The target is an archaeal molybdopterin synthase sulfur carrier subunit, a small protein that delivers sulfur during molybdenum cofactor synthesis.

Target sequence: MDFQVHCESAVSGPDRSERRAIIVRVLFFGPLAESLGERQVEIPLEFGTTIAQLIERLGLDDFVSGGLRVAIDGNLVNEFDSAIKDSSELAFLPPVSGG

The starting binder is a nanobody (VHH): QVQLVESGGGLVQAGGSLRLSCAASGNIYKLNEMGWYRQTPGSQRELVATIFGWLTDRAGNTNYVDSVKGRFTISGDNAKNTVYLQMSSLKPEDTAVYYCNLILFGATPEEAGNYWGQGTQVTVSS

This is the structural model for those sequences.
Amino acid sequence: MDFQVHCESAVSGPDRSERRAIIVRVLFFGPLAESLGERQVEIPLEFGTTIAQLIERLGLDDFVSGGLRVAIDGNLVNEFDSAIKDSSELAFLPPVSGG
Amino acid sequence: QVQLVESGGGLVQAGGSLRLSCAASGNIYKLNEMGWYRQTPGSQRELVATIFGWLTDRAGNTNYVDSVKGRFTISGDNAKNTVYLQMSSLKPEDTAVYYCNLILFGATPEEAGNYWGQGTQVTVSS
Repeated sequence: MDFQVHCESAVSGPDRSERRAIIVRVLFFGPLAESLGERQVEIPLEFGTTIAQLIERLGLDDFVSGGLRVAIDGNLVNEFDSAIKDSSELAFLPPVSGG
Repeated sequence: QVQLVESGGGLVQAGGSLRLSCAASGNIYKLNEMGWYRQTPGSQRELVATIFGWLTDRAGNTNYVDSVKGRFTISGDNAKNTVYLQMSSLKPEDTAVYYCNLILFGATPEEAGNYWGQGTQVTVSS
């Protein structure tokens, strides 16, 4: 039995650098979902990416000024400088008016 | 499958200009971030500029490292699936290998991805 004589296949795929990619699920609610055109996406991030960095990359600074809330795996987060873990689910919750 | 094709690097005198191009081939999800990073020997790859949402109805959200603000402009051409970095007022400290990056969002983890070009050398002589 000899499997070594088969042709090699080249497969393009995500970066496998030492910084390791993570994949997170992000949920967008209300006017945020309308602005981005999606309610749920899977986002590849570099290991060590913080919530604040993700917010900046997605251009959500105006929502933060307006009181954007974030939950990770259903738990509200008070600080945005935490690193995001692989396979986390982040919910981006715009503020309720009239508060 | 996604491939990135970079072009536009080279040798230029200080004060000069170059335009880098990165064309993405394949089926690109509309929500993505493309950008440019640069690296000198012995250092970590650093962010230069990014653009998010350039294939949507938005104008695109751009971000720049402070050292290039006012000199470099990132833009997208969605008809060509191409992102450009216009570099003006180049300085010797801008000398580096510049890498194109695509962070592709997806409906599933298998569709999402992080892709890098092979890099293009930019050399700015004094």

Both chains are numbered sequentially, not by an antibody scheme. The site on the target spans a strand (V41 to P44), a loop carrying E38, and helical stretches around L36 and L58. The binder's CDR3 lies along the strand, its CDR1 reaches E38 and R57, and its CDR2 meets the helical residues.

All structures and binding changes here are computed predictions, not experimental observations. Each round changes the binder and compares the variant with the template, the best design so far.

Round 1. What does L31->V/F52->Y, in CDR1 and CDR2, do?

Result: The pair is predicted to diminish binding. In the template, L31 rests against the target's E38, and F52 against its L36 and L58. The variant cannot be placed reliably. Valine shortens one side chain and tyrosine adds a hydroxyl near nonpolar leucines, so either could be responsible.

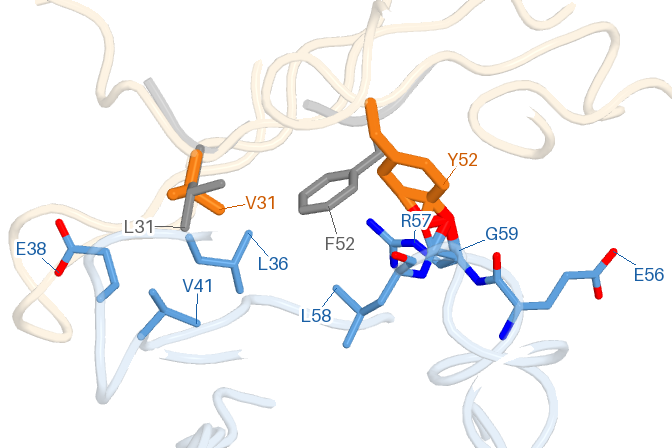
L31->V/F52->Y near the target's L36, E38, V41 and L58, with old side chains gray, new ones orange and target residues blue. Throughout, dashed lines are the polar contacts of just the one model drawn; a bond that most other predictions lack is treated as absent in the text.

Round 2. How does L31->P fare in CDR1?

Result: Proline is expected to diminish binding. Leucine's contact with the target's E38 gives way to an uncertain pose. Proline has less reach, lacks a backbone NH and restricts the loop's shape, any of which might unsettle CDR1.

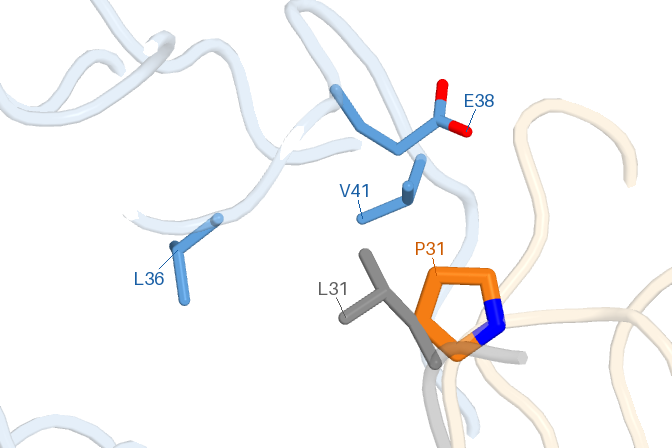
L31->P, laid onto the template's pose, beside the target's L36, E38 and V41.

Round 3. What follows from F52->M/F105->H, in CDR2 and CDR3?

Result: Together they diminish predicted binding. F52 normally covers the target's L36 and L58, while F105 sits on its V41, I43 and L58. No dependable pose emerges. Flexible methionine and polar histidine may cover these hydrophobic surfaces less well, though their effects cannot be separated.

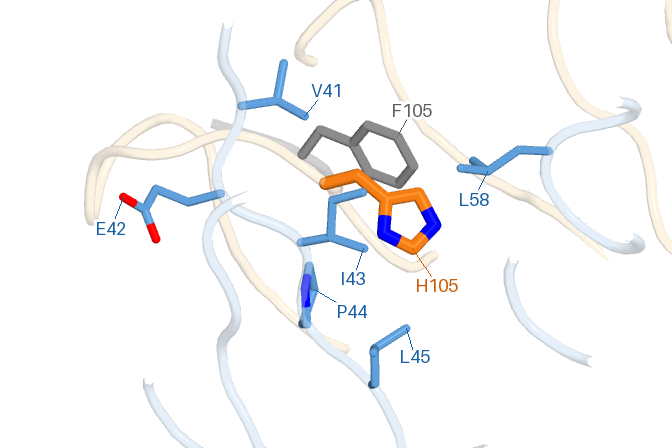
F105->H, laid onto the template's pose, near the target's V41, I43, P44 and L58.

Round 4. What is the effect of Y115->K in CDR3?

Result: Binding is predicted to diminish. Y115 has no lasting contact with the target, yet with lysine the complex becomes uncertain. The contacts do not explain this, although the tyrosine might help support the binder's own loop.

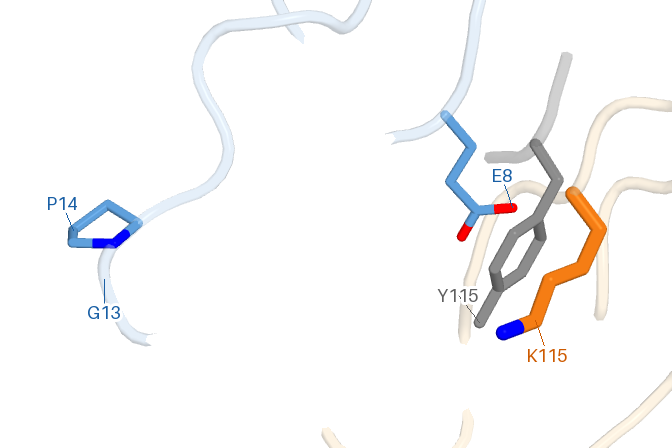
Y115->K with the target's E8, G13 and P14.

Round 5. How does the design respond to F105->V in CDR3?

Result: This change is predicted to diminish binding. Phenylalanine spans the target's V41, I43 and L58, whereas the valine variant finds no convincing placement. Since valine is also hydrophobic, size and shape probably matter too: a short side chain may fail to bridge strand and helix.

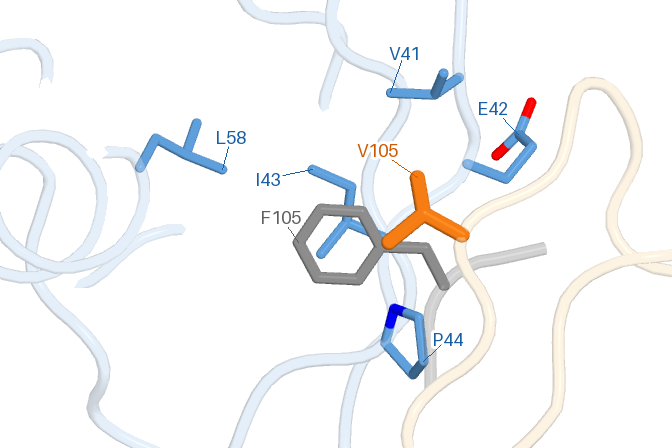
F105->V facing the target's V41 to P44 and L58.

Round 6. What happens with I103->G in CDR3?

Result: Predicted binding stays about the same, and the template is kept. Isoleucine leans on the target's P44, while glycine only grazes P44 and R20. As the pose shifts, the binder's F105 picks up P44, its K30 forms a salt bridge with the target's E38, and its Y99 meets P14. Meanwhile the binder's F52 leaves the target's L36, and its W116 leaves D15. These trades may cancel, suggesting that the isoleucine is dispensable.

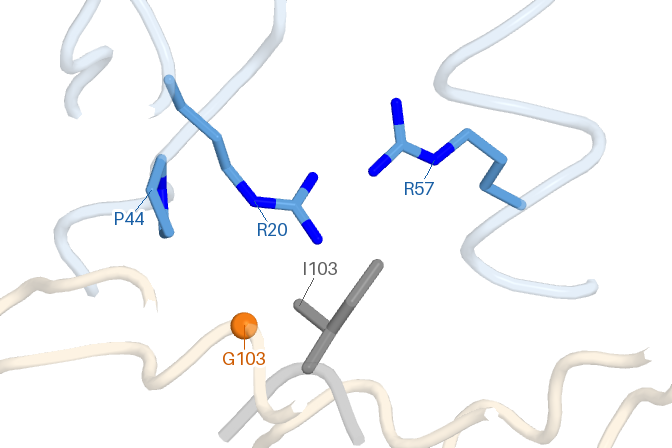
I103->G with the target's R20, P44 and R57.

Round 7. What does G106->H do in CDR3?

Result: Histidine is expected to diminish binding. G106 makes a backbone-to-backbone hydrogen bond with the target's E42, and its replacement leaves the pose unresolved. Histidine has the same backbone groups, but its ring may obstruct the close approach, or it may disfavor a bend that glycine allows.

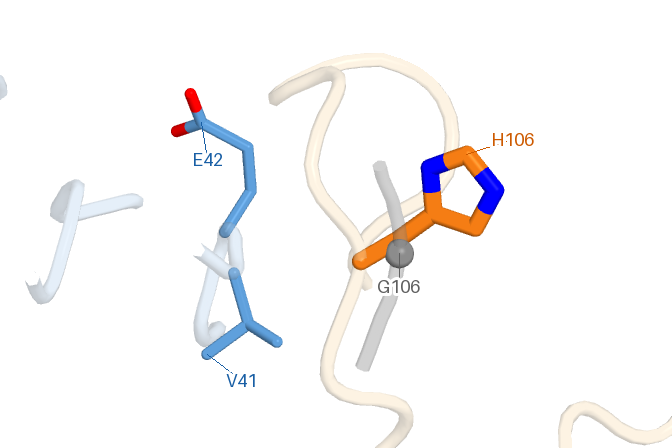
G106->H, laid onto the template's pose, next to the target's V41 and E42.

Round 8. How does L104->R in CDR3 turn out?

Result: Arginine is predicted to boost binding, and this variant becomes the template. Old and new side chains both merely brush the target's P44. The pose moves, and the binder's W116 loses its hydrogen bond and packing with the target's D15. These contacts do not account for the gain. Arginine may simply suit a position that buries little against the target.

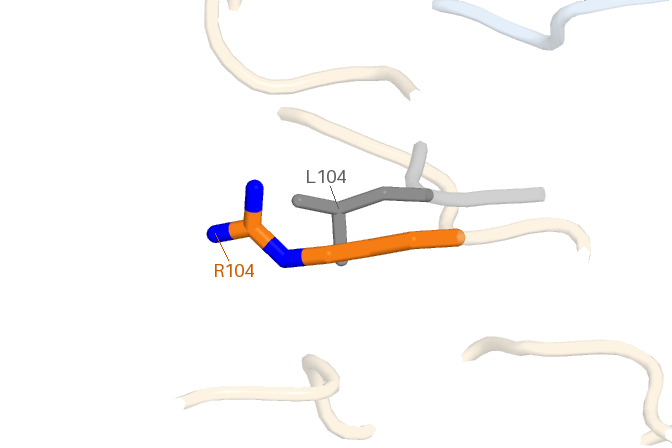
L104->R, with no target residue close enough to be drawn.

Round 9. With R104 in place, what comes of A112->S in CDR3?

Result: Serine is predicted to diminish binding sharply. Alanine's methyl group nestles against the target's E42 and P44, but the serine variant has no trustworthy pose. The two residues are similar in size, so a likely cost is putting a hydroxyl into a nonpolar contact.

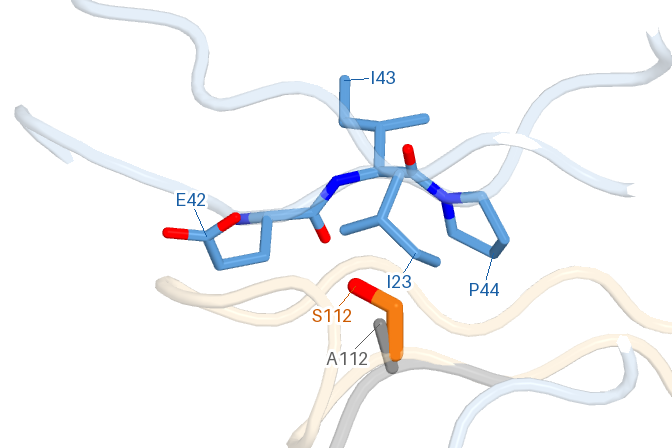
A112->S, laid onto the template's pose, by the target's I23 and E42 to P44.

Round 10. What about A112->K?

Result: Predicted binding is greatly diminished. Alanine's fit against the target's E42 and P44 is replaced by an uncertain arrangement. Lysine could in principle pair with glutamate, but a long, charged side chain seems ill suited to this close packing.

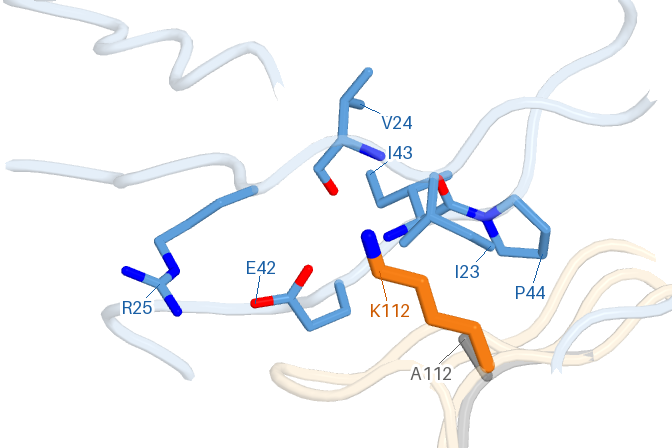
A112->K, laid onto the template's pose, near the target's I23, R25, E42 and P44.

Round 11. How does A112->Y compare with the template?

Result: Tyrosine is expected to diminish binding by a wide margin. Where alanine fits against the target's E42 and P44, no reliable complex is now predicted. The ring may be too bulky, its hydroxyl too polar, or both.

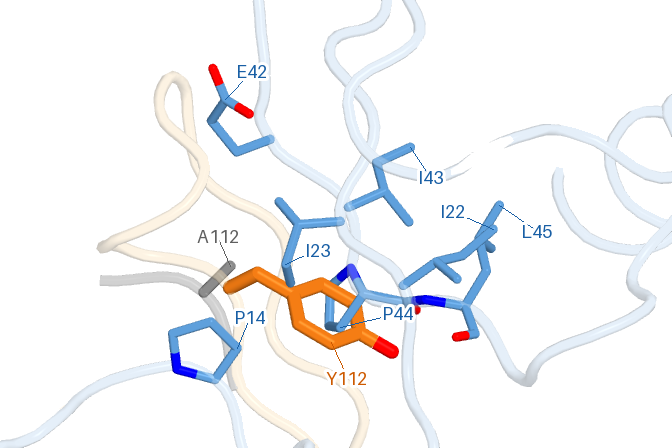
A112->Y, laid onto the template's pose, among the target's I22, I23 and E42 to L45.

Round 12. What does L31->F do in CDR1?

Result: It strongly diminishes predicted binding. Leucine touches the target's E38, whereas phenylalanine leaves the binder's placement in doubt. Taken with proline, and less directly with valine from the paired change, this suggests that leucine's particular shape matters more than hydrophobicity alone.

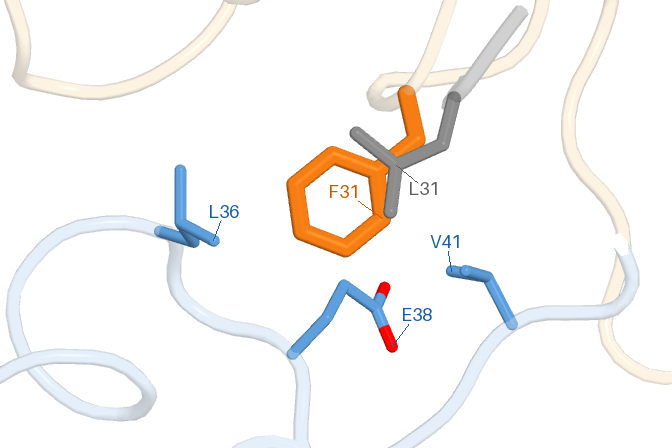
L31->F beside the target's L36, E38 and V41.

Round 13. What is the outcome of I103->R in CDR3?

Result: The change is predicted to boost binding and joins R104 in the template. Arginine keeps isoleucine's packing on the target's P44 and extends to E46, packing against it and forming a salt bridge. It also comes near the target's like-charged R57, and in the shifted pose the binder's Y29 loses its hydrogen bond to the target's E38. The new reach to E46 plausibly outweighs these costs.

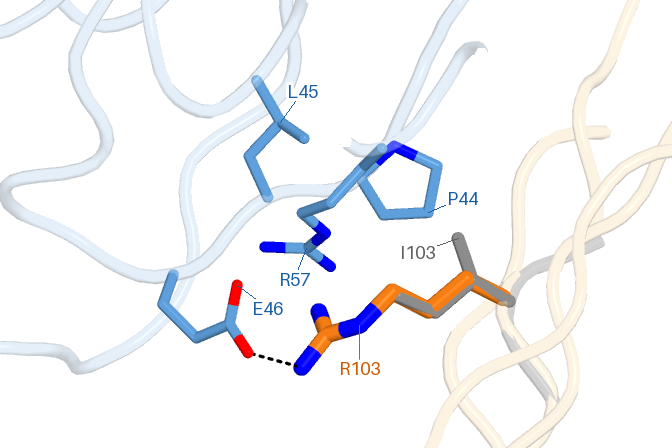
I103->R, with the old binder laid onto the new pose, near the target's P44, L45, E46 and R57.

Round 14. How does R103->N/A112->I in CDR3 fare?

Result: The pair is predicted to boost binding, and both changes enter the template. Asparagine only skims the target's P44 and R57, giving up the E46 salt bridge but removing the like-charge encounter. Isoleucine keeps alanine's contacts with the target's E42 and P44 and adds I23. The pose adjusts: the binder's Y29 and L31 reach the target's V41, and its T56 meets L36 as F52 leaves that residue. Fuller nonpolar packing and relief of repulsion are both plausible causes, but neither change is tested alone.

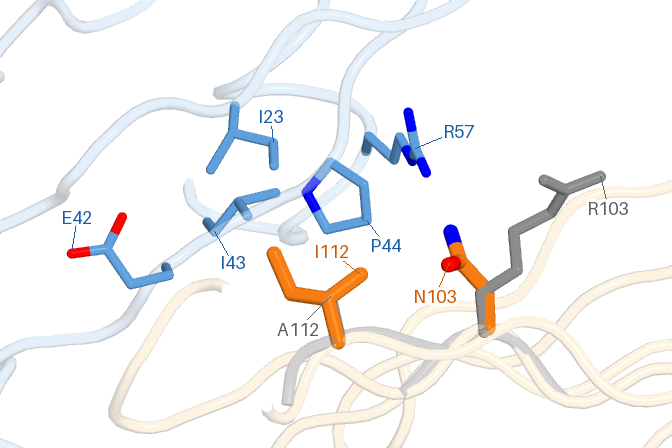
R103->N/A112->I, with the old binder laid onto the new pose, near the target's I23, E42, P44 and R57.

Round 15. What happens with D57->G in CDR2?

Result: Glycine is expected to diminish binding. The binder's D57 lies against the target's S35 and shares a backbone-to-backbone hydrogen bond with it, while glycine holds no stable contact. The binder's neighboring R58 gains a hydrogen bond to S35 but loses its packing on S35 and L36 and its bond to the target's G59 backbone. New hydrogen bonds from the binder's Y29 and K30, to the target's E38 and G37 backbone respectively, apparently do not compensate. Glycine may make CDR2 too flexible.

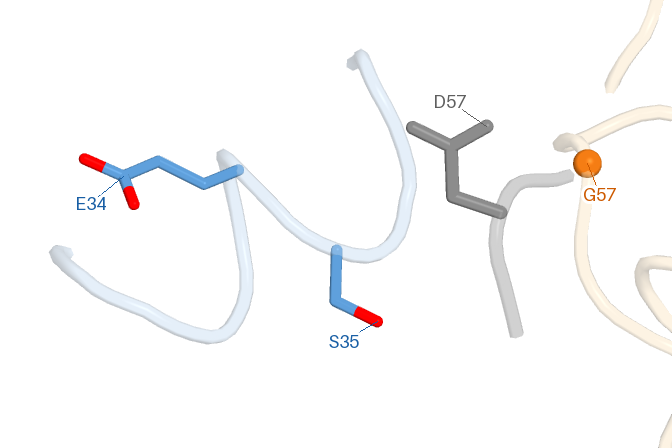
D57->G next to the target's E34 and S35.

Round 16. What does R58->I do in CDR2?

Result: Binding is predicted to diminish substantially. The binder's arginine lies across the target's S35, L36 and F63, hydrogen bonds to the G59 backbone and forms a salt bridge with D62. Isoleucine retains only S35 and L36, and the binder's N61 also loses its packing on the target's L58. The site appears to need arginine's length and charged tip as well as its nonpolar stem.

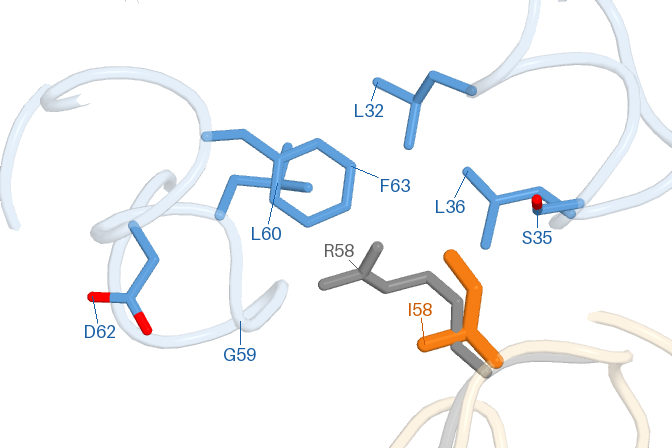
R58->I near the target's S35, L36, G59, D62 and F63.

The best design overall comes from round 14 and differs from the start by I103->N/L104->R/A112->I. It is predicted to bind far better than the starting nanobody, with a confidently modelled interface.

Final sequence: QVQLVESGGGLVQAGGSLRLSCAASGNIYKLNEMGWYRQTPGSQRELVATIFGWLTDRAGNTNYVDSVKGRFTISGDNAKNTVYLQMSSLKPEDTAVYYCNLNRFGATPEEIGNYWGQGTQVTVSS

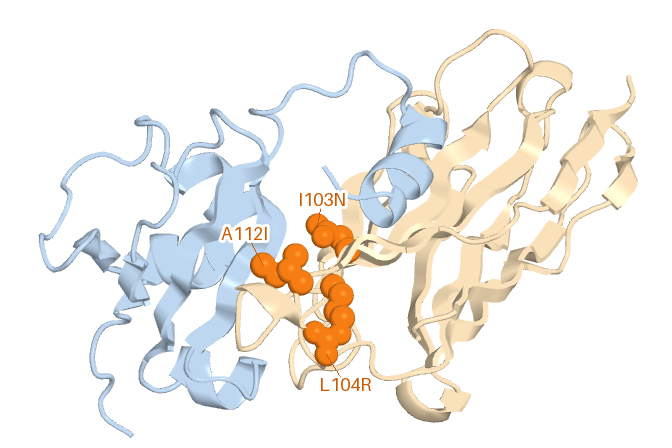
The whole final complex, with the target pale blue, the binder pale orange and side chains that differ from the start as orange spheres.

Along the target's strand, the predictions favor a large hydrophobic ring at binder position 105 to cover V41, I43, P44 and L58, and glycine at 106 for backbone pairing with E42. Position 112 appears to want an aliphatic side chain against the target's I23, E42 and P44: the best design has isoleucine, whereas serine, lysine and tyrosine are costly. Position 103 is more tolerant and accepts polar residues, and 104 prefers arginine to leucine despite making little contact.

On the loop and helices, the predictions favor leucine at binder position 31, against the target's L36, E38 and V41, and arginine at 58, reaching its G59, D62 and F63. The binder's D57 is worth keeping beside the target's S35, as is F52 on L58, though F52 is only changed in pairs. The binder's Y29, E33, T56, N61 and P109 also contribute contacts but remain untested. The predictions argue against shrinking the binder's F105 or R58, loosening CDR2 with glycine at 57, putting proline or phenylalanine at 31, or assuming that a residue without steady target contact, such as Y115, is free to change.